The starting design is a 73-residue minibinder that lays two helices and their connecting loop against a largely hydrophobic face of its target, the bacterial chemotaxis protein CheW.

Target: MSQKILSEKQYCTFYLDNHFLGIGVREVQEVLKYQPMTSVPLADDVVAGLINLRGQIVTALDLRKVMGLAHLDGRLPMNIVVRSDDGPLSLLVDEIGDVVEVEADFFEDPPETLEVSFRHLIRGVYKLEGKLMLVLDLERAVFSLVDA

Starting design: SKSVVERLMEVVEEIIIEKGKRMSAMQFLRLIKKMNVFLKTIPGIGEMTEREVRRFFKRERGTIARIVEEALQ

Predicted starting complex, target first:
Amino acid sequence: MSQKILSEKQYCTFYLDNHFLGIGVREVQEVLKYQPMTSVPLADDVVAGLINLRGQIVTALDLRKVMGLAHLDGRLPMNIVVRSDDGPLSLLVDEIGDVVEVEADFFEDPPETLEVSFRHLIRGVYKLEGKLMLVLDLERAVFSLVDA
Amino acid sequence: SKSVVERLMEVVEEIIIEKGKRMSAMQFLRLIKKMNVFLKTIPGIGEMTEREVRRFFKRERGTIARIVEEALQ
């Protein structure tokens, strides 16, 4: 039985392409501006590179590629460093948004109009002041790497 | 520093090419977890020169290869 995350009150938000997304703040370790990366051409192309974060090697994932979105040239990505069972991971995003607070009763299933390439990675949505926040299912996003 | 990570990945790349394999994203995440453990076992690695780091990783190639093989399983 799938469970909604009804205890999440605050989301770290970010933009990818024309989408506005959120991850629960409890999953986020820190947010960083662009970091220089070491190239890793032998890994699957969803691996954007490696970041040295205070002596720890952190894998940076190209979240556009994970979600099947078109590549956007000419912009340096920002980093959302998230906690995972295999250590911290950096999600490369276009832009960091504000932390938002939500009411659990306003959580809705993902709309059928979402792009099929990433709808399965969206846990649900919140309607916020004039925009829709897509709640990223971090566990599913990381699990999708098994097939990559 | 960049030179430590870059030199380590050079050795890893050589090993993966020799094995004729690709590394999935999940295998790569496991590799990096193990490499962080490995790097913590090396006293003073952040203070080594680039040349010293290269020589060290060449000497430790066998250890690195075992870590790569484990991550590929």

The binder's first helix meets target Thr38, Leu42 and Leu50, and its loop forms a backbone hydrogen bond with target Asp44. The second helix sets Phe28, Leu29 and Ile32 against the surface around target Leu50, Ile57 and Thr59.

All structures and binding changes here are computed predictions, not laboratory measurements. Each step makes substitutions in the reference, the best binder so far.

## Step 1

Q: Binder Leu29 rests on target Thr59, and binder Ile32 on target Leu50 and Ile57. Should L29S/I32W be considered a gain-of-binding variant?

A: No, predicted binding falls sharply. Tryptophan keeps the same partners, but serine hardly reaches the target. Lost hydrophobic contact, excess bulk or both may be responsible.

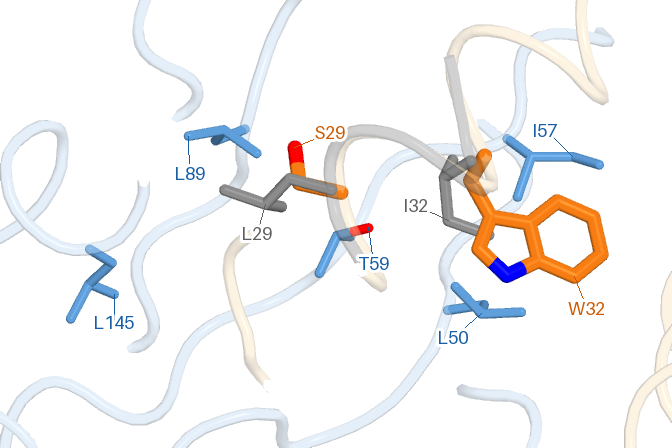
L29S/I32W near target Leu50, Ile57 and Thr59, with old side chains gray, new ones orange and target residues blue. Throughout, dashed lines are the polar contacts of just the one model drawn; the text goes by what most predictions agree on, which may be fewer bonds.

## Step 2

Q: Binder Ser24 grazes target Asp44 and Ala148, while binder Ile32 meets target Leu50 and Ile57. Does S24D/I32M compromise recognition of the target?

A: Yes, modelled recognition suffers. Methionine loses target Ile57, and aspartate brings a like charge near target Asp44. Either could hurt.

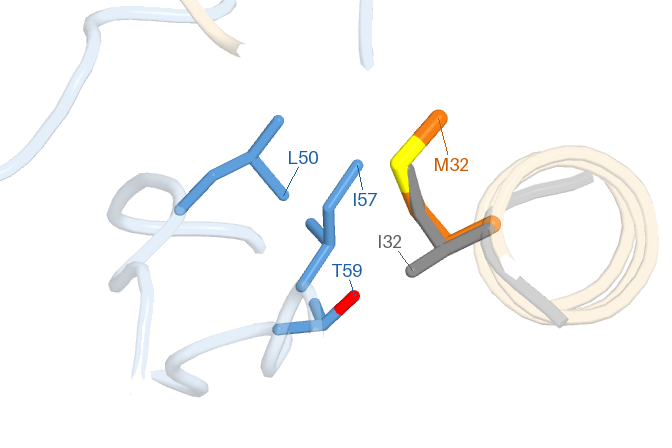
I32M beside target Leu50, Ile57 and Thr59.

## Step 3

Q: Ile16, in the binder's first helix, leans on target Leu42. Would swapping in I16L be an upgrade for binding?

A: Yes, a large predicted upgrade, and this becomes the reference. Leucine still meets target Leu42, which binder Arg22 now contacts too. Binder Glu13 shifts to target Pro41, and binder Glu6 reaches target Thr38. Branching farther from the backbone may let the helix settle better.

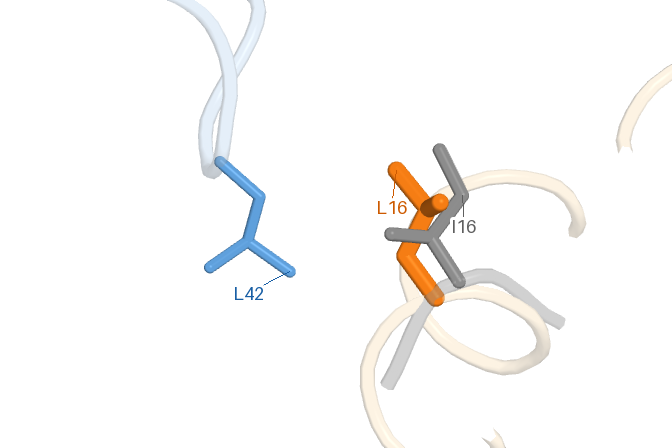
I16L beside target Leu42.

## Step 4

Q: Binder Leu16 touches target Leu42, and binder Ile32 target Leu50 and Ile57. Can I order L16I/I32M without worrying about losing binding?

A: No, expected binding drops steeply. Both positions keep their partners, but binder Met23 loses its backbone hydrogen bonds to target Leu42 and Asp44. Undoing the previous substitution probably explains much of the drop.

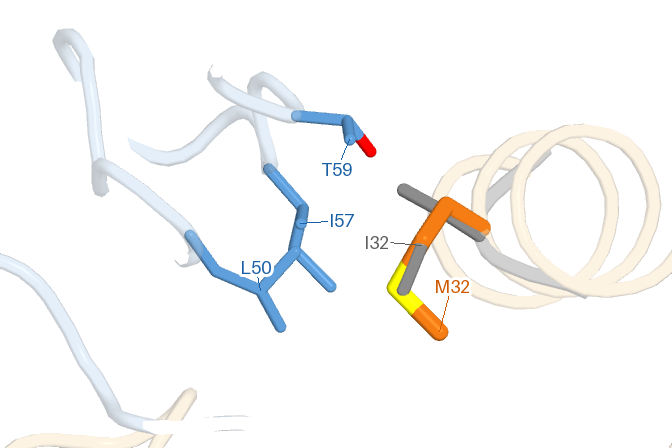
I32M with target Leu50, Ile57 and Thr59.

## Step 5

Q: Binder Arg22 touches target Leu42 and hydrogen-bonds to target Ala43's backbone, while binder Lys33 forms a salt bridge with target Asp86. Is R22L/K33Y going to bind worse?

A: Yes, it is predicted to bind worse. Contact with target Leu42 and Asp86 survives, but the hydrogen bond and salt bridge vanish, and either loss could matter.

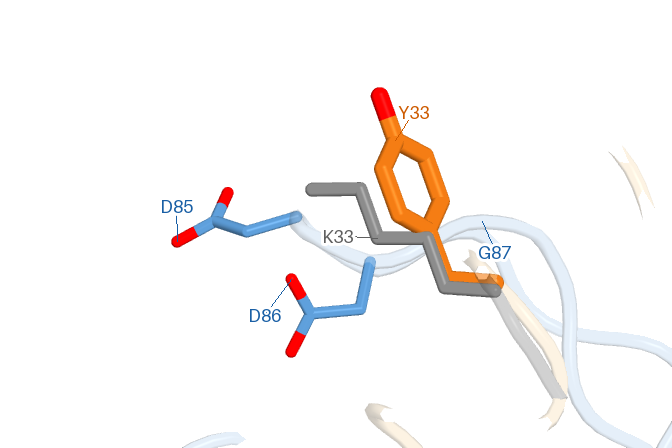
K33Y near target Asp85, Asp86 and Gly87.

## Step 6

Q: Binder Met23 pairs its backbone with target Leu42 and Asp44, and binder Asn36 hydrogen-bonds to target Ile57's backbone. Does M23T/N36T count as a gain of binding?

A: No, the computed effect is neutral. Binder Thr23 keeps the pairing and adds a hydrogen bond to target Leu42, while binder Thr36 only skims target Ile57. Gain and loss may cancel.

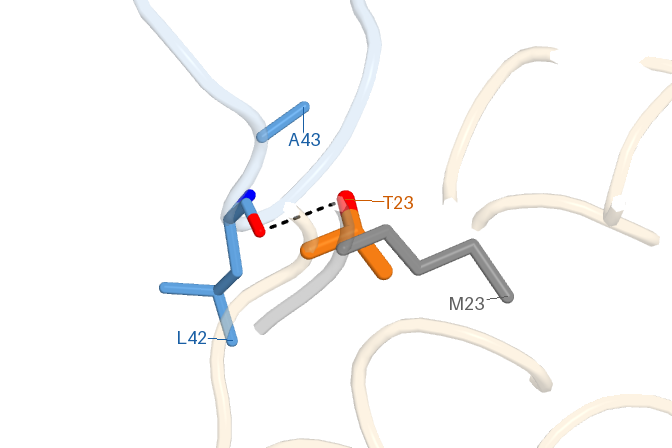
M23T beside target Leu42 and Ala43.

## Step 7

Q: In the binder's second helix, Ala25 touches target Leu145 and Leu29 touches target Thr59. Does A25S/L29F compromise recognition?

A: Yes, predicted recognition weakens. Serine adds a hydrogen bond to target Leu145's backbone, while phenylalanine trades target Thr59 for Asp86 and Leu89. The ring may fit poorly, though serine could share the blame.

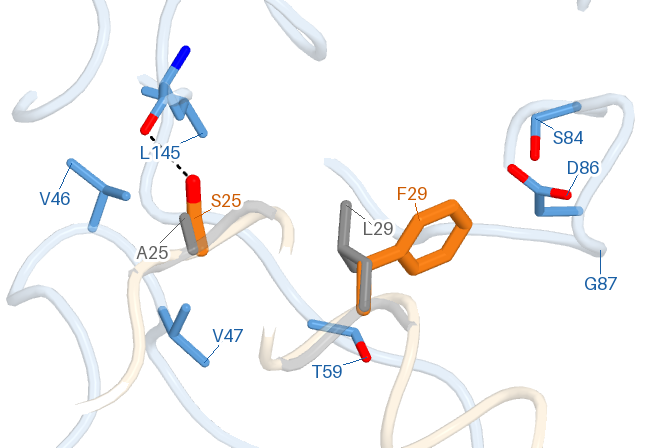
A25S/L29F near target Thr59, Asp86 and Leu145.

## Step 8

Q: Binder Met9 and Ile32 both contact target Leu50, and the latter also meets target Ile57. Suppose someone swaps in M9V/I32Q. Is that an upgrade?

A: No, a predicted downgrade. Valine meets target Thr38, and glutamine hydrogen-bonds to target Thr59, Asp86 and Pro88. Both leave target Leu50, and binder Lys33 loses its salt bridge, costs the new bonds apparently cannot repay.

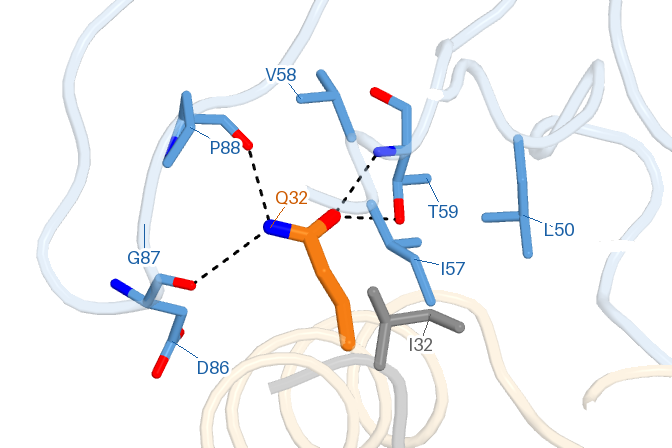
I32Q among target Leu50, Ile57, Thr59, Asp86 and Pro88.

## Step 9

Q: Arg22, in the binder's loop, lies against target Leu42 and bonds to target Ala43's backbone. Can I safely order R22L alone?

A: No, binding is expected to drop. Leucine retains target Leu42 but cannot make the hydrogen bond, a plausible cause. This substitution could also account for step 5, leaving the effect of K33Y unresolved.

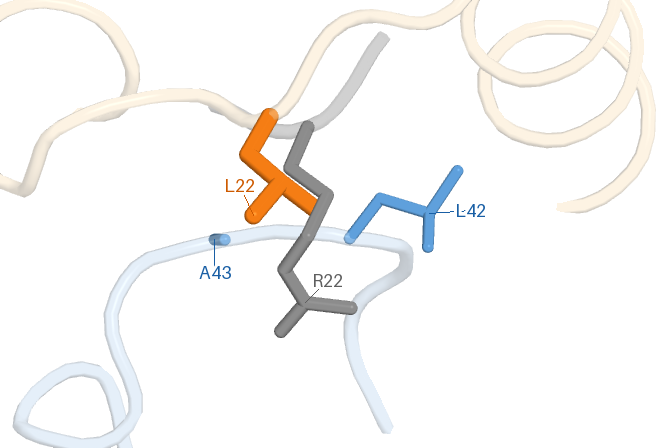
R22L beside target Leu42 and Ala43.

## Step 10

Q: Binder Met26 nestles against the target helix bearing Val142, Leu145 and Val146. Is M26W going to bind worse?

A: No, modelled binding is about equal. Tryptophan loses target Val142 but keeps Leu145 and Val146, which seems to be enough hydrophobic contact.

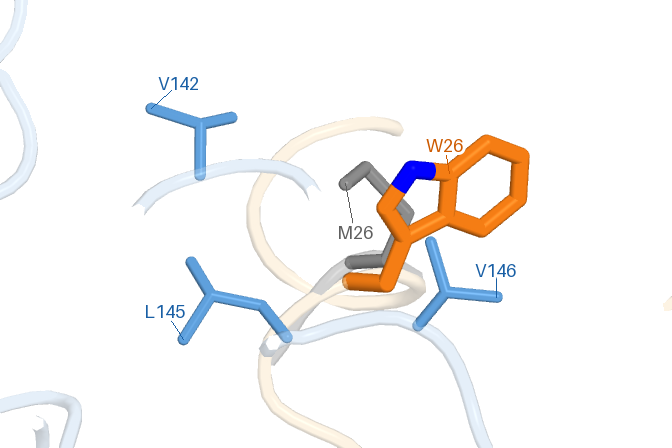
M26W near target Val142, Leu145 and Val146.

## Step 11

Q: Binder Ala25 sets its methyl group against target Leu145. Should A25V be considered a gain-of-binding variant?

A: No, the prediction is neutral. Valine adds contact with target Asp44 while binder Met26 loses target Val142, possibly an even trade.

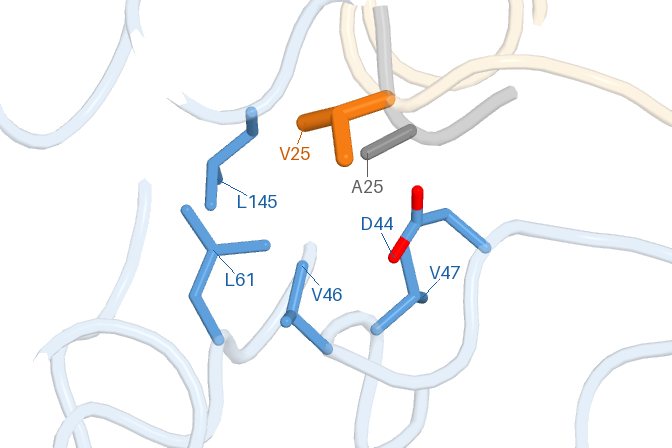
A25V near target Asp44, Val46 and Leu145.

## Step 12

Q: The reference still has Ala25 against target Leu145. Does the larger A25I compromise recognition?

A: Yes, computed recognition declines. Isoleucine additionally reaches target Asp44, Val46 and Leu61, but binder Arg22 and Met23 lose their hold on target Leu42. Bulk beyond valine may displace the neighboring loop.

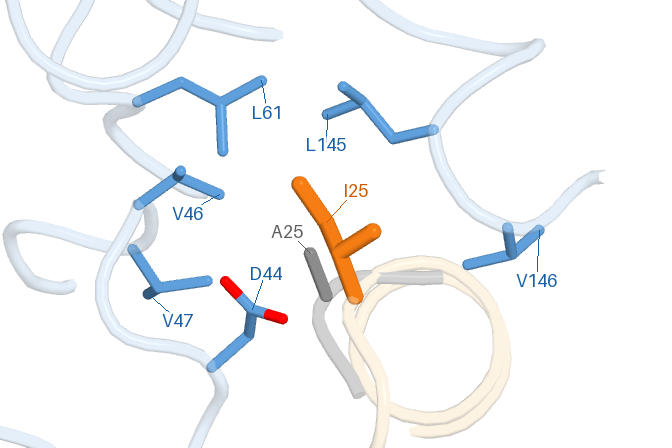
A25I among target Asp44, Val46, Leu61 and Leu145.

## Step 13

Q: Binder Arg22 contacts target Leu42 and hydrogen-bonds to target Ala43. Would swapping in R22W be an upgrade?

A: No, the prediction is more of a wash. Tryptophan lacks that bond but spreads across target Leu42, Ala43 and Asp44, perhaps compensating as the smaller leucine cannot.

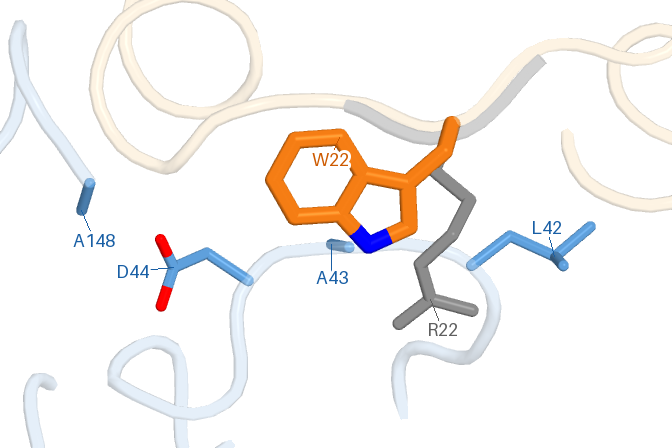
R22W near target Leu42, Ala43 and Asp44.

## Step 14

Q: Binder Ser1 brushes target Asn52, and binder Ser24 lies loosely by target Asp44, Leu145, Val146 and Ala148. Can I order S1E/S24N without losing binding?

A: Yes, binding is expected to hold steady. Glutamate finds no lasting partner and asparagine makes only glancing contact, suggesting that both are peripheral.

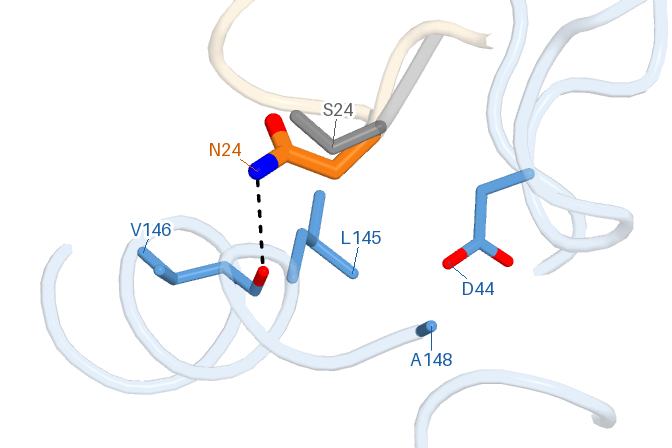
S24N near target Asp44, Leu145, Val146 and Ala148.

## Step 15

Q: Binder Met23 shares backbone bonds with target Leu42 and Asp44, and binder Ile32 covers target Leu50 and Ile57. Will M23I/I32D bind worse?

A: Yes, far worse by prediction. Isoleucine preserves the backbone bonds, while aspartate leaves target Leu50 and hydrogen-bonds to target Thr59. A charge on this hydrophobic patch is the likelier cause, though it is not tested alone.

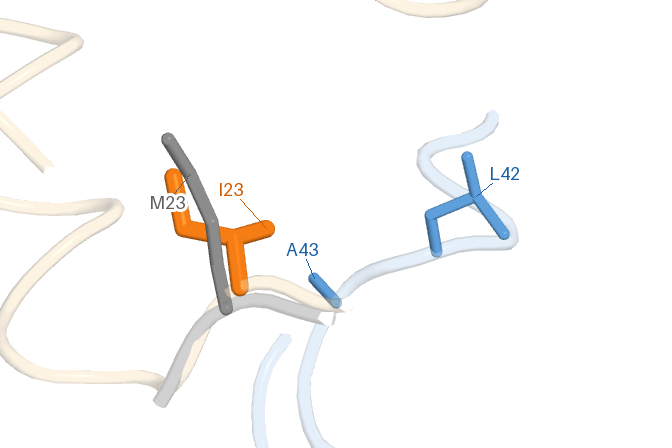
M23I beside target Leu42 and Ala43.

## Step 16

Q: Met35, in the binder's second helix, has no consistent target partner. Is M35L a gain-of-binding variant?

A: No, predicted binding is about the same. Leucine also stays clear of the target, presumably explaining the indifference.

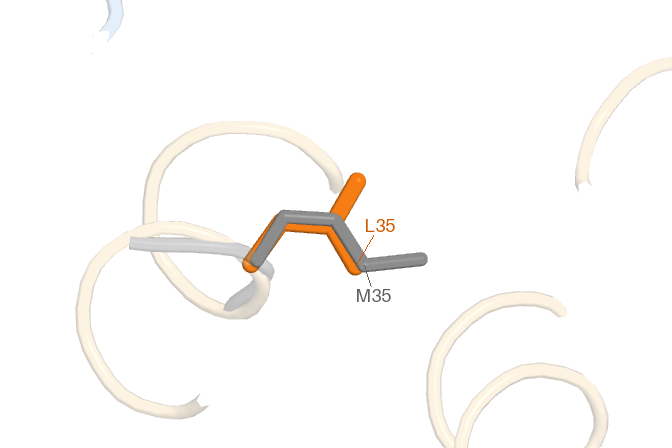
M35L, with no target residue close enough to draw.

## Step 17

Q: Ile17, in the reference's first helix, only grazes target Leu42. Does I17V compromise recognition?

A: No, modelled recognition is essentially unaffected. Valine makes the same faint contact, so the missing carbon probably contributes little.

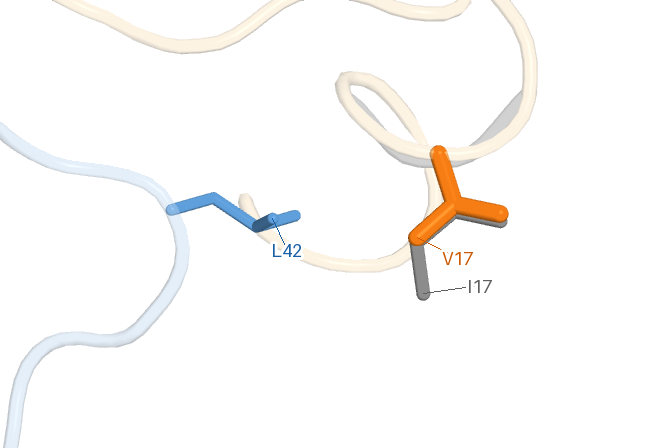
I17V near target Leu42.

## Step 18

Q: Binder Arg7 sits outside the interface, and binder Leu29 rests on target Thr59. Suppose someone swaps in R7L/L29I. Is that an upgrade?

A: Yes, a predicted upgrade, and both substitutions join the reference. Binder Leu7 stays off the target, while binder Ile29 reaches target Thr59, Leu61, Asp86 and Leu89. That fuller fit is the likelier reason, although R7L may contribute.

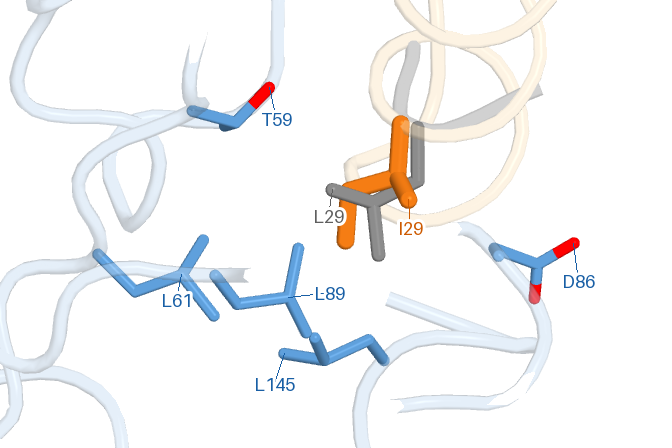
L29I among target Thr59, Leu61, Asp86 and Leu89.

## Step 19

Q: Binder Ala25 touches target Leu145, and binder Ile29 spans target Thr59, Leu61, Asp86 and Leu89. Can I order A25I/I29N without worrying?

A: No, predicted binding drops sharply. Asparagine exchanges those partners for target Val146. Binder Ile25 meets target Asp44, Leu145 and Val146, while binder Met26 loses target Val142 and Leu145. Crowding and lost hydrophobic contact may both count.

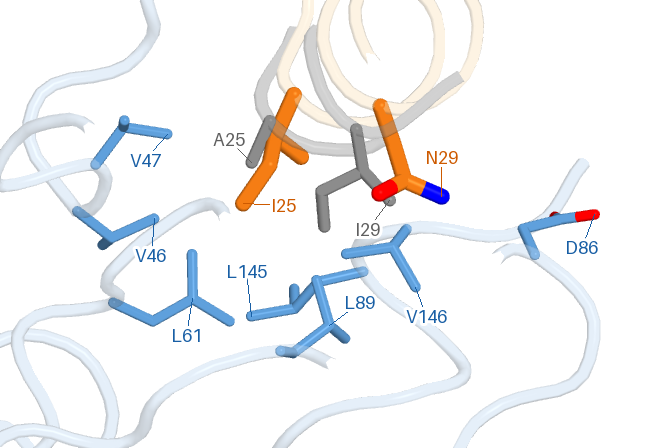
A25I/I29N near target Leu61, Leu89, Leu145 and Val146.

## What CheW wants from a binder

The best design carries R7L/I16L/L29I and is predicted to bind far better than the start, with a confidently modelled interface.

Final design: SKSVVELLMEVVEEILIEKGKRMSAMQFIRLIKKMNVFLKTIPGIGEMTEREVRRFFKRERGTIARIVEEALQ

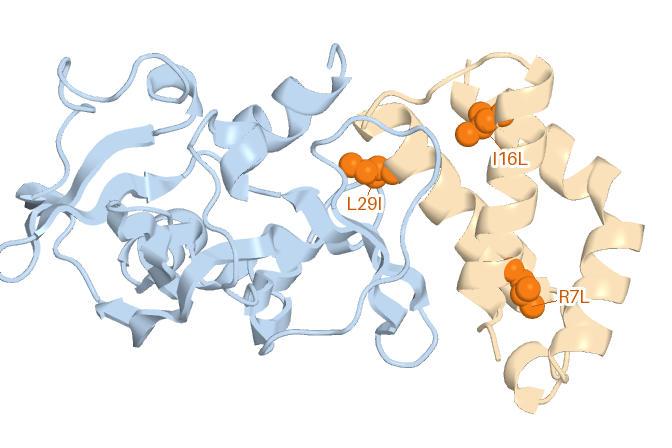
The final complex, with the target pale blue, the binder pale orange and the R7L/I16L/L29I side chains as orange spheres.

The predictions favor closely fitted hydrophobic side chains. The clearest preference is leucine over isoleucine at binder position 16, against target Leu42. Binder Ile29 appears to suit the patch around target Thr59, Leu61 and Leu89, while binder Ile32 and the unvaried Phe28 cover target Leu50. Every variant replacing binder Ile32, or putting a polar or aromatic residue at binder position 29, fares worse, though each carries a second substitution.

Around this core, the predictions favor keeping the backbone bonds from binder position 23 to target Leu42 and Asp44. On the binder, they accept arginine or tryptophan at 22, alanine or valine at 25, and methionine or tryptophan at 26. Binder Lys33 retains its salt bridge to target Asp86, though its separate value is untested. The predictions argue against leucine at binder position 22, isoleucine at 25, and trading central hydrophobic contact for extra hydrogen bonds.